An arginine in a short loop is the landmark of this site on a putative Lrp-like transcriptional regulator from Snodgrassella. The starting antibody Fv meets it with a salt bridge, backbone hydrogen bonds and an aromatic ring. All structures and changes in binding described here are computed, not measured.

Target sequence: MIERFTVAEHYPSEQFITIYMDNSRFAEFEQLVSSFAAVQAIYKITGDGCYFIHASFAVQELEQFLQQITLYARYKVNHSLRKVL

Starting design: VH: EVKLVESGGDLVKPGGSLKLSCAASGFTFSSYTMSWVRQTPDKRLEWVATILSYGNFTYYPDSVKGRFTISRDNAKNTLYLQMSSLKSEDTAMYYCARIDLRLLFTMDYWGQGTTVTVSS VL: DIELTQSPSSLTVTAGEKVTMSCKSSQSLYSRNHDVNLLTWYQQKPGQPPKLLIYWASKRASGVPDRFTGSGSGRDFTLTISSVQAEDLAVYYCQNTYSDWDTFGAGTKLELK

The predicted pose of the binder on its target:
């Protein structure tokens, strides 16, 4: 009997990360974020949060990124479910 | 033992140029953000340049932006400050300082300093 | 930019006296994520570079005697020396580490009679 293990295909998901700065080291934070290849865009925003990041990290890479940015900020991560447009 | 030794301070005329060096030992130089801080004759401390431990990102206050360039050579454990278009207000003792990010950006070690005098 | 105002500019005291000096910030230096204030105190003895004394407003650096106490939060910070010794003669500087424009106070000079 051949037992098959199905690895759930995990398509690269995109992340939309809202940043709440914990200090005023904006230039250092922007440089840190810009050093990650998976970051597609970072916007300085009005309203909720200080920055908005669009990224496509792998799971472990996302965890490493989030650990590094805690020096500068708190965050909320939203994962894409599907691209509508 | 962490050790930082500045050199290259000199007497220069206004409009001149000078390159300072800071030799580092006793720690993994490439892992630390580094800064230059100067102390003017009135004993005030003024930050003048920072270079991050990752990438080549550098930043400066407006008073020196465009005139000063911080750089590092990690293979030689050496920090540099290239100064140009020097003015009399640049007269100071120049210190290099190590920034420990684990202590939330604290300058935990300073060198002995090197004196720059800009005089006509 | 964050502005730091130190007072008084100088103090002359007798050995063994308690000394208090102030550093006031134009903005809060509180880090919510780490629950600390990003203010640093340095001691600079004559002819020497500045030396780290207190970080996070209240944490003594290694080798700093118990007589040095940092306190305060938000915008208002205090350095206290409970019983001044001869070796404490120095200028004391505060610095914000909250912003990438690392600003310093003008210093408080401590002298003995």
């Amino acid at each position: 009997m051949i037992e098959r293990f199905t690895v759930a295909e995990h398509y690269p998901s995109e992340q939309f990360i809202t940043i709440y700065m914990d200090n005023s080291r904006f230039a250092e934070f922007e440089q840190l974020v810009s050093s990650f290849a998976a970051v597609q865009a970072i916007y300085k925003i009005t309203g909720d949060g200080c920055y908005f990041i669009h990224a496509s990290f792998a799971v472990q890479e996302l965890e490493q990124f989030l650990q590094q940015i805690t020096l500068y900020a708190r965050y909320k991560v939203n994962h894409s479910l599907r691209k509508v447009l | 033992e962490v050790k930082l030794v500045e050199s290259g301070g000199d007497l220069v005329k206004p409009g001149g140029s000078l390159k300072l060096s800071c030799a580092a030992s006793g720690f993994t130089f490439s892992s630390y953000t580094m800064s230059w801080v100067r102390q003017t004759p009135d004993k005030r401390l003024e930050w003048v340049a920072t270079i991050l431990s990752y990438g080549n990102f550098t930043y400066y206050p407006d008073s020196v932006k465009g005139r000063f360039t911080i750089s590092r050579d990690n293979a030689k454990n050496t920090l540099y400050l290239q100064m140009s278009s020097l003015k009399s207000e640049d007269t100071a003792m120049y210190y290099c300082a190590r920034i420990d990010l684990r202590l939330l950006f604290t300058m935990d070690y300073w060198g002995q300093g090197t004196t720059v005098t800009v005089s006509s | 930019d964050i502005e730091l105002t130190q007072s008084p500019s100088s103090l002359t005291v007798t050995a063994g006296e308690k000394v208090t000096m102030s550093c006031k910030s134009s903005q809060s230096l509180y880090s919510r994520n780490h629950d600390v204030n990003l203010l640093t105190w340095y001691q600079q003895k004559p002819g020497q570079p500045p030396k780290l004394l207190i970080y996070w407003a209240s944490k003594r650096a290694s080798g700093v005697p118990d007589r040095f106490t940092g306190s305060g939060s938000g915008r208002d910070f205090t350095l206290t020396i409970s019983s001044v010794q001869a070796e404490d003669l120095a200028v004391y500087y505060c610095q914000n580490t909250y912003s990438d424009w690392d600003t310093f106070g003008a210093g408080t000079k401590l002298e003995l009679k």

Numbering runs sequentially along each chain. Antibody residues carry a VH or VL label, and unlabelled residues belong to the target. The arginine is Arg25, in the loop that begins at Asp22. One helical stretch nearby presents Glu28, Gln31 and Leu32, and another presents Thr70, Leu71 and Tyr72. VL mostly holds the loop, while VH covers much of the helical surface. Each trial modifies the working design, the best one so far, and is judged against it.

The first trial puts tryptophan in place of VH Phe105, and the model says this strengthens the interface. The phenylalanine, in CDR-H3, lies against Arg25, Leu71 and Tyr72. Tryptophan keeps those neighbors, reaches Asn23 and Glu28, and forms a hydrogen bond with Glu28. Its larger ring and NH donor may be what helps in this setting. The mutation joins the working design.

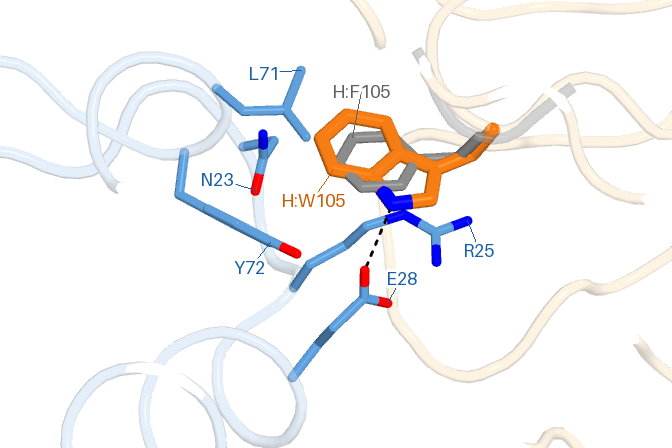
Tryptophan in place of VH Phe105, with the old side chain gray, the new one orange, and target residues Asn23, Arg25, Glu28, Leu71 and Tyr72 blue. In every panel, a dashed line is a polar contact in that particular model; the description keeps to bonds found in a majority of the models.

Next come asparagine in place of VH Gly55, tyrosine in place of VH Phe57 and phenylalanine in place of VL His34. Together they appear to improve predicted binding. The asparagine grazes Ser35 where glycine had no steady contact, and the tyrosine rests on Gln31 as its predecessor did. In CDR-L1, the histidine only brushed Asp22, Thr70 and Leu71, whereas phenylalanine settles against Leu71. A nonpolar ring suits a leucine, though no single mutation can claim the gain. All three are kept.

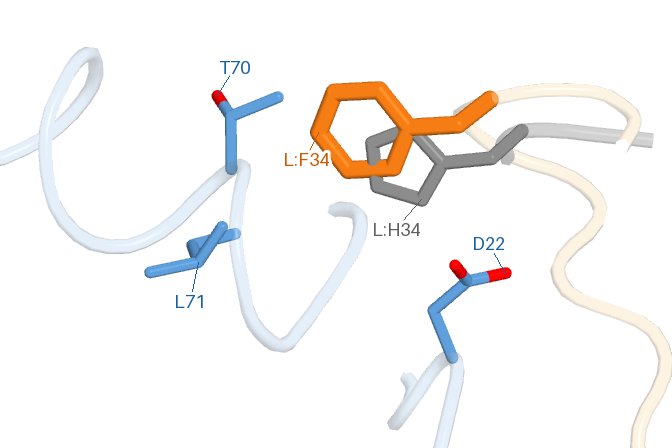
Phenylalanine in place of VL His34, near Asp22, Thr70 and Leu71.

With phenylalanine in place of VL Tyr98, predicted binding moves neither up nor down. Both rings sit against Asn23 and Ser24, and phenylalanine also touches Asp22. The hydrogen bond to Ser24 runs between backbones and survives, which may explain why the hydroxyl is dispensable. The working design stays as it is.

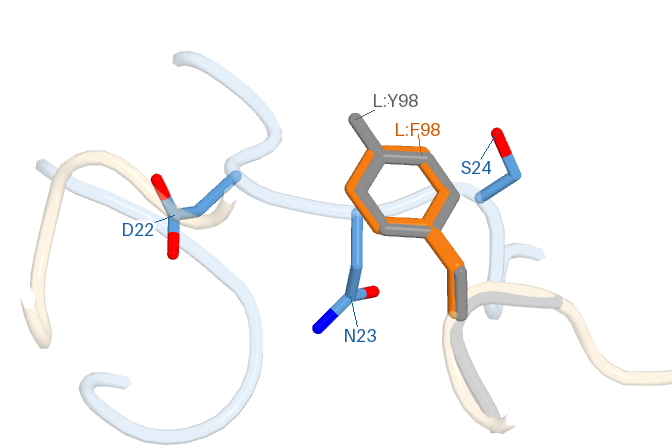
Phenylalanine in place of VL Tyr98, beside Asp22, Asn23 and Ser24.

Phenylalanine in place of VH Tyr59, asparagine in place of VL Ser31 and tryptophan in place of VL Phe34 bring a steep decline in predicted affinity. The new VH ring extends its contacts from Glu28 to Ala27 and Gln31, and the tryptophan trades Leu71 for packing and hydrogen bonding with Thr70. But the asparagine loses serine's hydrogen bond to Asp22. The backbones of VL Arg32 and VL Asn33 also let go of Asp22, and VL Asn33 releases Ala73. Larger side chains may have unseated CDR-L1, and the set is dropped.

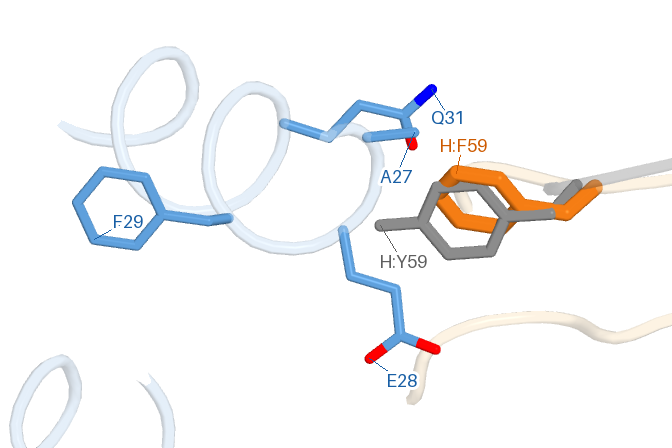
Phenylalanine in place of VH Tyr59, with Ala27, Glu28, Phe29 and Gln31.

The variant with aspartate in place of VH Tyr57, glycine in place of VL Ser31 and asparagine in place of VL Arg32 shows sharply reduced binding in the model. It yields no reliable bound structure, so only the old contacts can guide us. The mutations remove the ring on Gln31, the hydroxyl that bonds to Asp22 and the side chain lying against Arg74. Any of these could matter, and none of the three is kept.

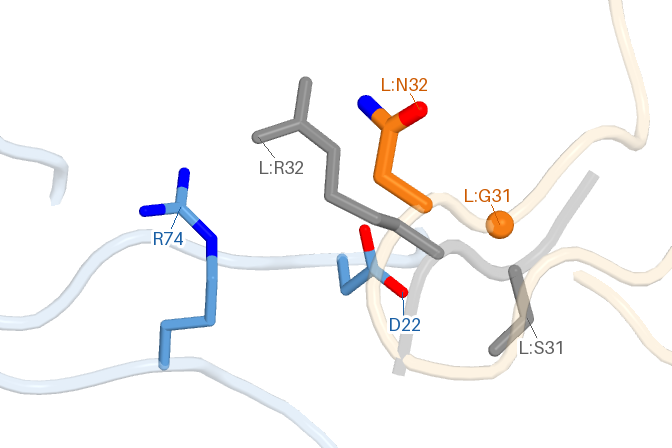
Asparagine in place of VL Arg32 and glycine in place of VL Ser31, near Asp22 and Arg74.

The next trial places aspartate at VH Thr33, phenylalanine at VH Tyr54 and tyrosine at VL Asp102, and the model says the interface is about as strong as before. The phenylalanine spreads from Leu32 onto Gln31 and Ser35, and VH Asn55 gains a hydrogen bond to Gln31. The tyrosine replaces a salt bridge to Arg25 with packing and a hydrogen bond. Meanwhile, the new aspartate puts a negative charge near Glu28, where threonine had no steady contact. Repulsion may offset gains elsewhere. The working design is unchanged.

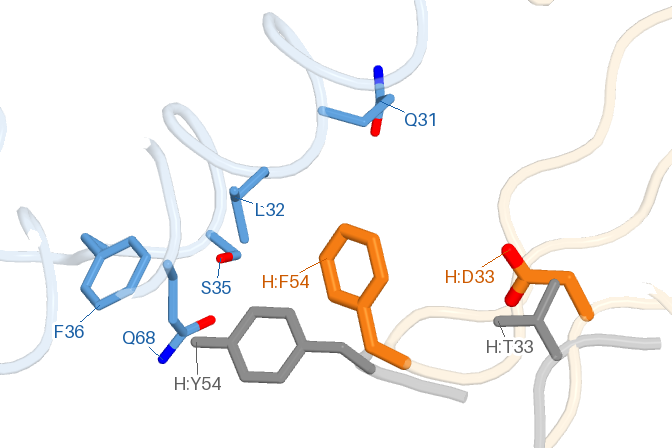
Phenylalanine in place of VH Tyr54 and aspartate in place of VH Thr33, with Gln31, Leu32 and Ser35.

Tryptophan in place of VH Tyr59, arginine in place of VH Leu104 and phenylalanine in place of VL Tyr98 appear to impair predicted binding. The tryptophan still lies on Glu28, and the phenylalanine behaves as it did alone. Arginine bonds to the backbone of Leu71, which the leucine only skimmed. However, VH Trp105 loses touch with Leu71, and VL Asn33 swaps its bond to Thr70 for bonds to Tyr20 and Asp22. The VH mutations are the likelier culprits, since the VL one was neutral by itself. The set is discarded.

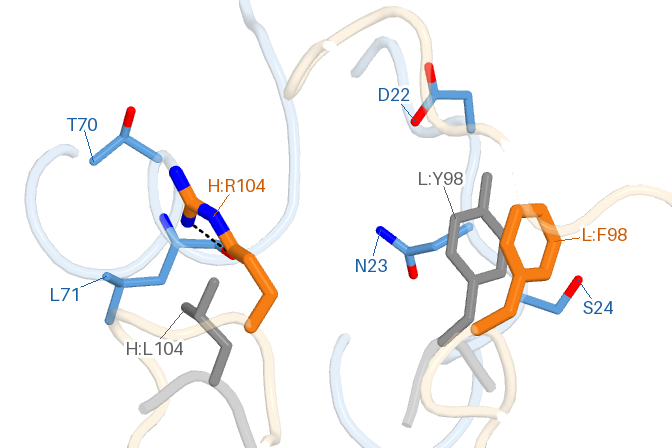
Phenylalanine in place of VL Tyr98 and arginine in place of VH Leu104, with Asp22, Asn23, Ser24, Thr70 and Leu71.

For arginine in place of VH Thr58, alanine in place of VL Arg32 and isoleucine in place of VL Asp100, predicted binding heads steeply downward. The model cannot place this variant with confidence. The threonine had no steady contact, but the arginine lay against Arg74, and the aspartate bonded to the backbone of Phe26, Ala27 and Glu28. Isoleucine's side chain cannot make such bonds, a plausible cost even though blame cannot be assigned here. Nothing carries forward.

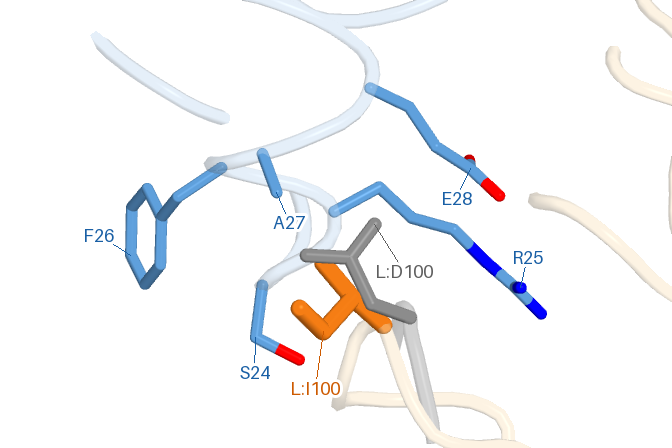
Isoleucine in place of VL Asp100, beside the stretch from Ser24 to Glu28.

Methionine in place of VL Asn33 lowers predicted affinity relative to the working design. It keeps the backbone bond to Asp22 and lies against Asp22, Ala73 and Arg74. What disappears is asparagine's hydrogen bonding to the backbone of Thr70 and Ala73. Extra nonpolar contact seems a poor substitute for a well-placed amide, so asparagine stays.

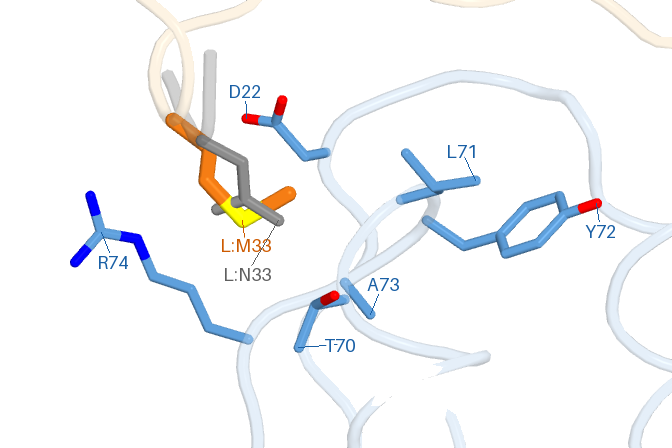
Methionine in place of VL Asn33, with Asp22, Thr70, Ala73 and Arg74.

The variant with serine in place of VH Arg102 shows essentially unchanged binding in the model. Neither side chain makes steady contact with the target, which probably explains the indifference. Even a CDR-H3 position can lie outside the interface. The arginine remains.

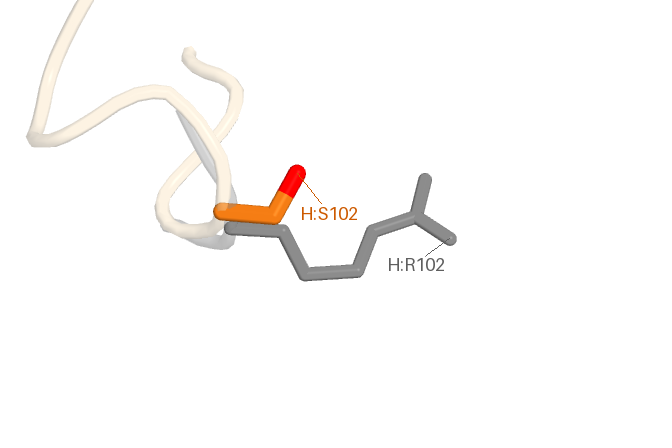
Serine in place of VH Arg102, with no target residue close enough to draw.

With arginine in place of VH Tyr57, the model says the interface weakens greatly. No dependable complex emerges. The tyrosine lay against Gln31, as phenylalanine did originally, so a flat ring seems to suit this spot better than a flexible, charged chain. That also fits the earlier loss in the set that put aspartate here. Tyrosine stays.

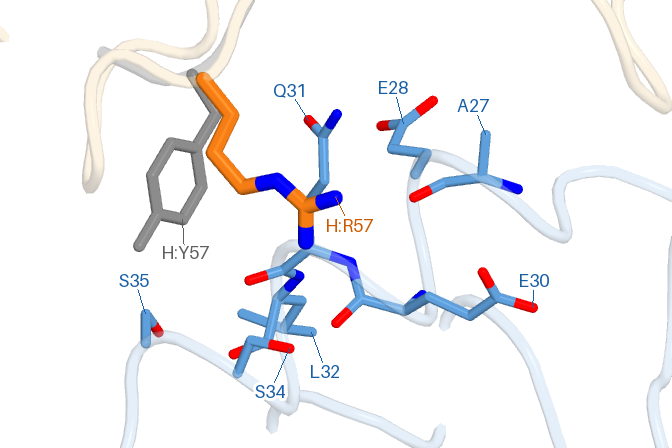
Arginine in place of VH Tyr57, laid onto the earlier design's pose near Glu28, Glu30, Gln31 and Ser35.

Glutamine in place of VH Asn55, arginine in place of VH Tyr59 and tryptophan in place of VL Asp102 appear to impair predicted binding severely. The bound arrangement is again uncertain. The set alters a light touch on Ser35 and removes both the ring on Glu28 and the salt bridge to Arg25. Arginine might seem a natural partner for Glu28, but no such pairing can be established here. The contacts do not identify the cause, and all three are dropped.

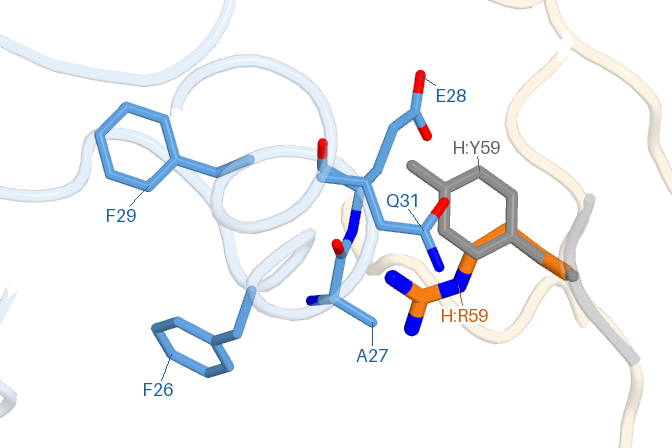
Arginine in place of VH Tyr59, laid onto the earlier design's pose near Ala27, Glu28 and Gln31.

Combining phenylalanine in place of VH Tyr54, phenylalanine in place of VL Tyr98 and tyrosine in place of VL Asp102 sends predicted binding upward. VH Phe54 covers Gln31 as well as Leu32, VL Phe98 adds contact with Asp22, and VH Asn55 bonds to Gln31. VL Tyr102 exchanges the salt bridge for a ring against Arg25 and a hydrogen bond, chemistry that suits arginine's flat, charged tip.

This resembles the earlier neutral set, with VL Phe98 included and VH Asp33 left out. The comparison supports the idea that the aspartate was a liability, without isolating it. All three mutations enter the working design.

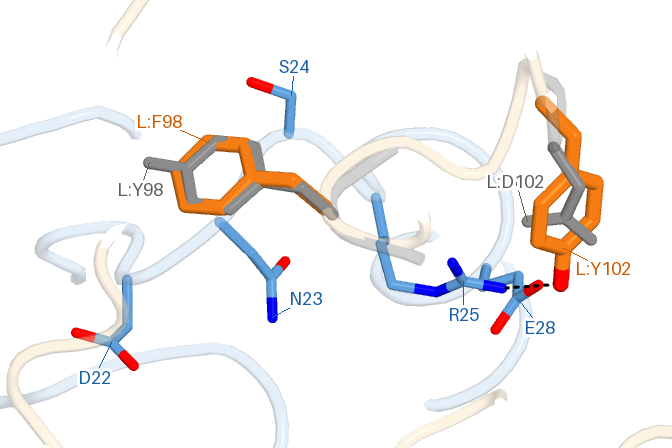
Phenylalanine in place of VL Tyr98 and tyrosine in place of VL Asp102, with Asp22, Asn23, Ser24, Arg25 and Glu28.

Phenylalanine in place of VL Asp100 produces a large drop in predicted affinity. The model finds no convincing way to seat the antibody. The aspartate bonded to the backbone of Phe26, Ala27 and Glu28, probably capping the exposed NH groups at the start of that helix. This role appears to outweigh its closeness to the like charge of Glu28, and neither phenylalanine nor the earlier isoleucine can fill it. Aspartate stays.

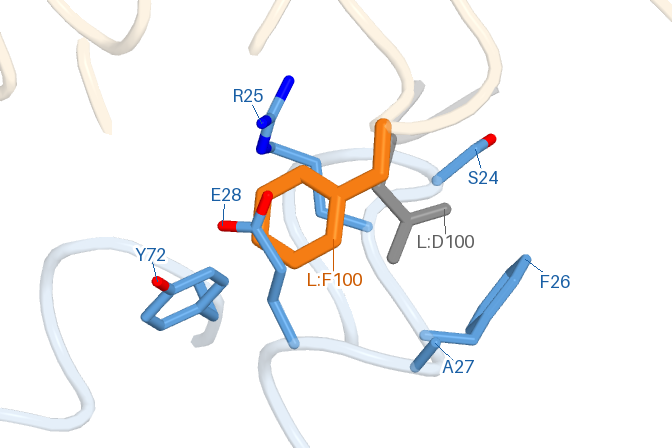
Phenylalanine in place of VL Asp100, laid onto the earlier design's pose beside Arg25, Phe26, Ala27 and Glu28.

The variant with phenylalanine in place of VH Trp105 shows about the same binding in the model. This reversal of the first mutation keeps the contacts with Arg25, Leu71 and Tyr72 and loses the hydrogen bond to Glu28. Tryptophan's early advantage therefore seems to depend on its surroundings, though the contacts do not show why. The working design keeps tryptophan.

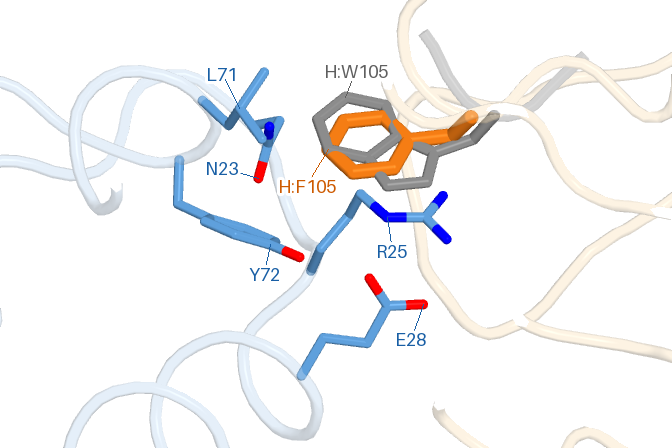
Phenylalanine in place of VH Trp105, with Asn23, Arg25, Glu28, Leu71 and Tyr72.

With arginine in place of VH Tyr57, phenylalanine in place of VL Tyr30 and leucine in place of VL Phe98, the model says the interface is much weaker. No trustworthy bound structure results. VL Tyr30 only grazed Asp22, while VL Phe98 lay along Asp22, Asn23 and Ser24. The arginine caused a large loss by itself earlier and could account for this one, so we learn little about its companions. The set is dropped.

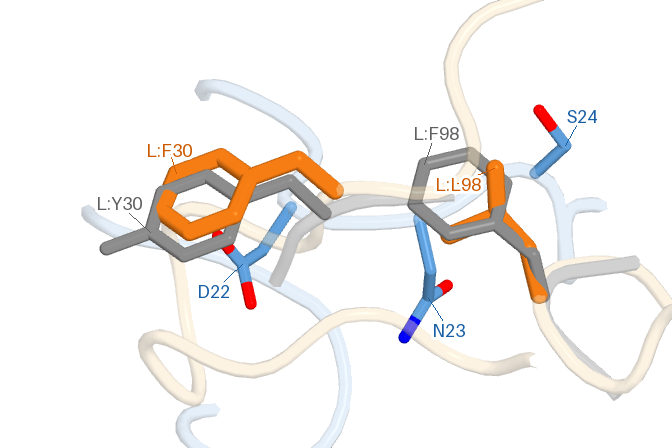
Leucine in place of VL Phe98 and phenylalanine in place of VL Tyr30, laid onto the earlier design's pose near Asp22, Asn23 and Ser24.

The best design overall carries the new residues VH Phe54, Asn55, Tyr57 and Trp105, and VL Phe34, Phe98 and Tyr102. It is predicted to bind far better than the starting design, with a confidently modelled interface.

Final design: VH: EVKLVESGGDLVKPGGSLKLSCAASGFTFSSYTMSWVRQTPDKRLEWVATILSFNNYTYYPDSVKGRFTISRDNAKNTLYLQMSSLKSEDTAMYYCARIDLRLLWTMDYWGQGTTVTVSS VL: DIELTQSPSSLTVTAGEKVTMSCKSSQSLYSRNFDVNLLTWYQQKPGQPPKLLIYWASKRASGVPDRFTGSGSGRDFTLTISSVQAEDLAVYYCQNTFSDWYTFGAGTKLELK

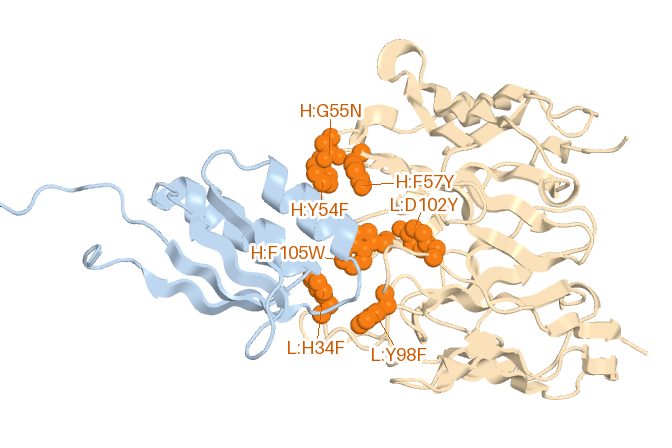
The whole final complex, with the target pale blue, the antibody pale orange and side chains that differ from the start as orange spheres.

For this target, the predictions favor precise polar anchors surrounded by aromatic rings. The clearest anchors are VL Asp100, against the backbone from Phe26 to Glu28, and VL Asn33, against the backbone of Thr70 and Ala73. Nonpolar replacements fare badly at both. VL Ser31 and VL Arg32, which hold Asp22, and VH Tyr59, on Glu28, also look worth preserving, although they were changed only in combinations.

Among the rings, the predictions favor one at VH 57 against Gln31, and accept tryptophan or phenylalanine at VH 105 against Arg25, Leu71 and Tyr72. Either tyrosine or phenylalanine serves at VL 98. Phenylalanine at VH 54 and VL 34 and tyrosine at VL 102 belong to improving sets, with the credit shared. The predictions argue against arginine at VH 57 and, more tentatively, against adding negative charge near Glu28 or bulk that loosens the hold of CDR-L1 on Asp22.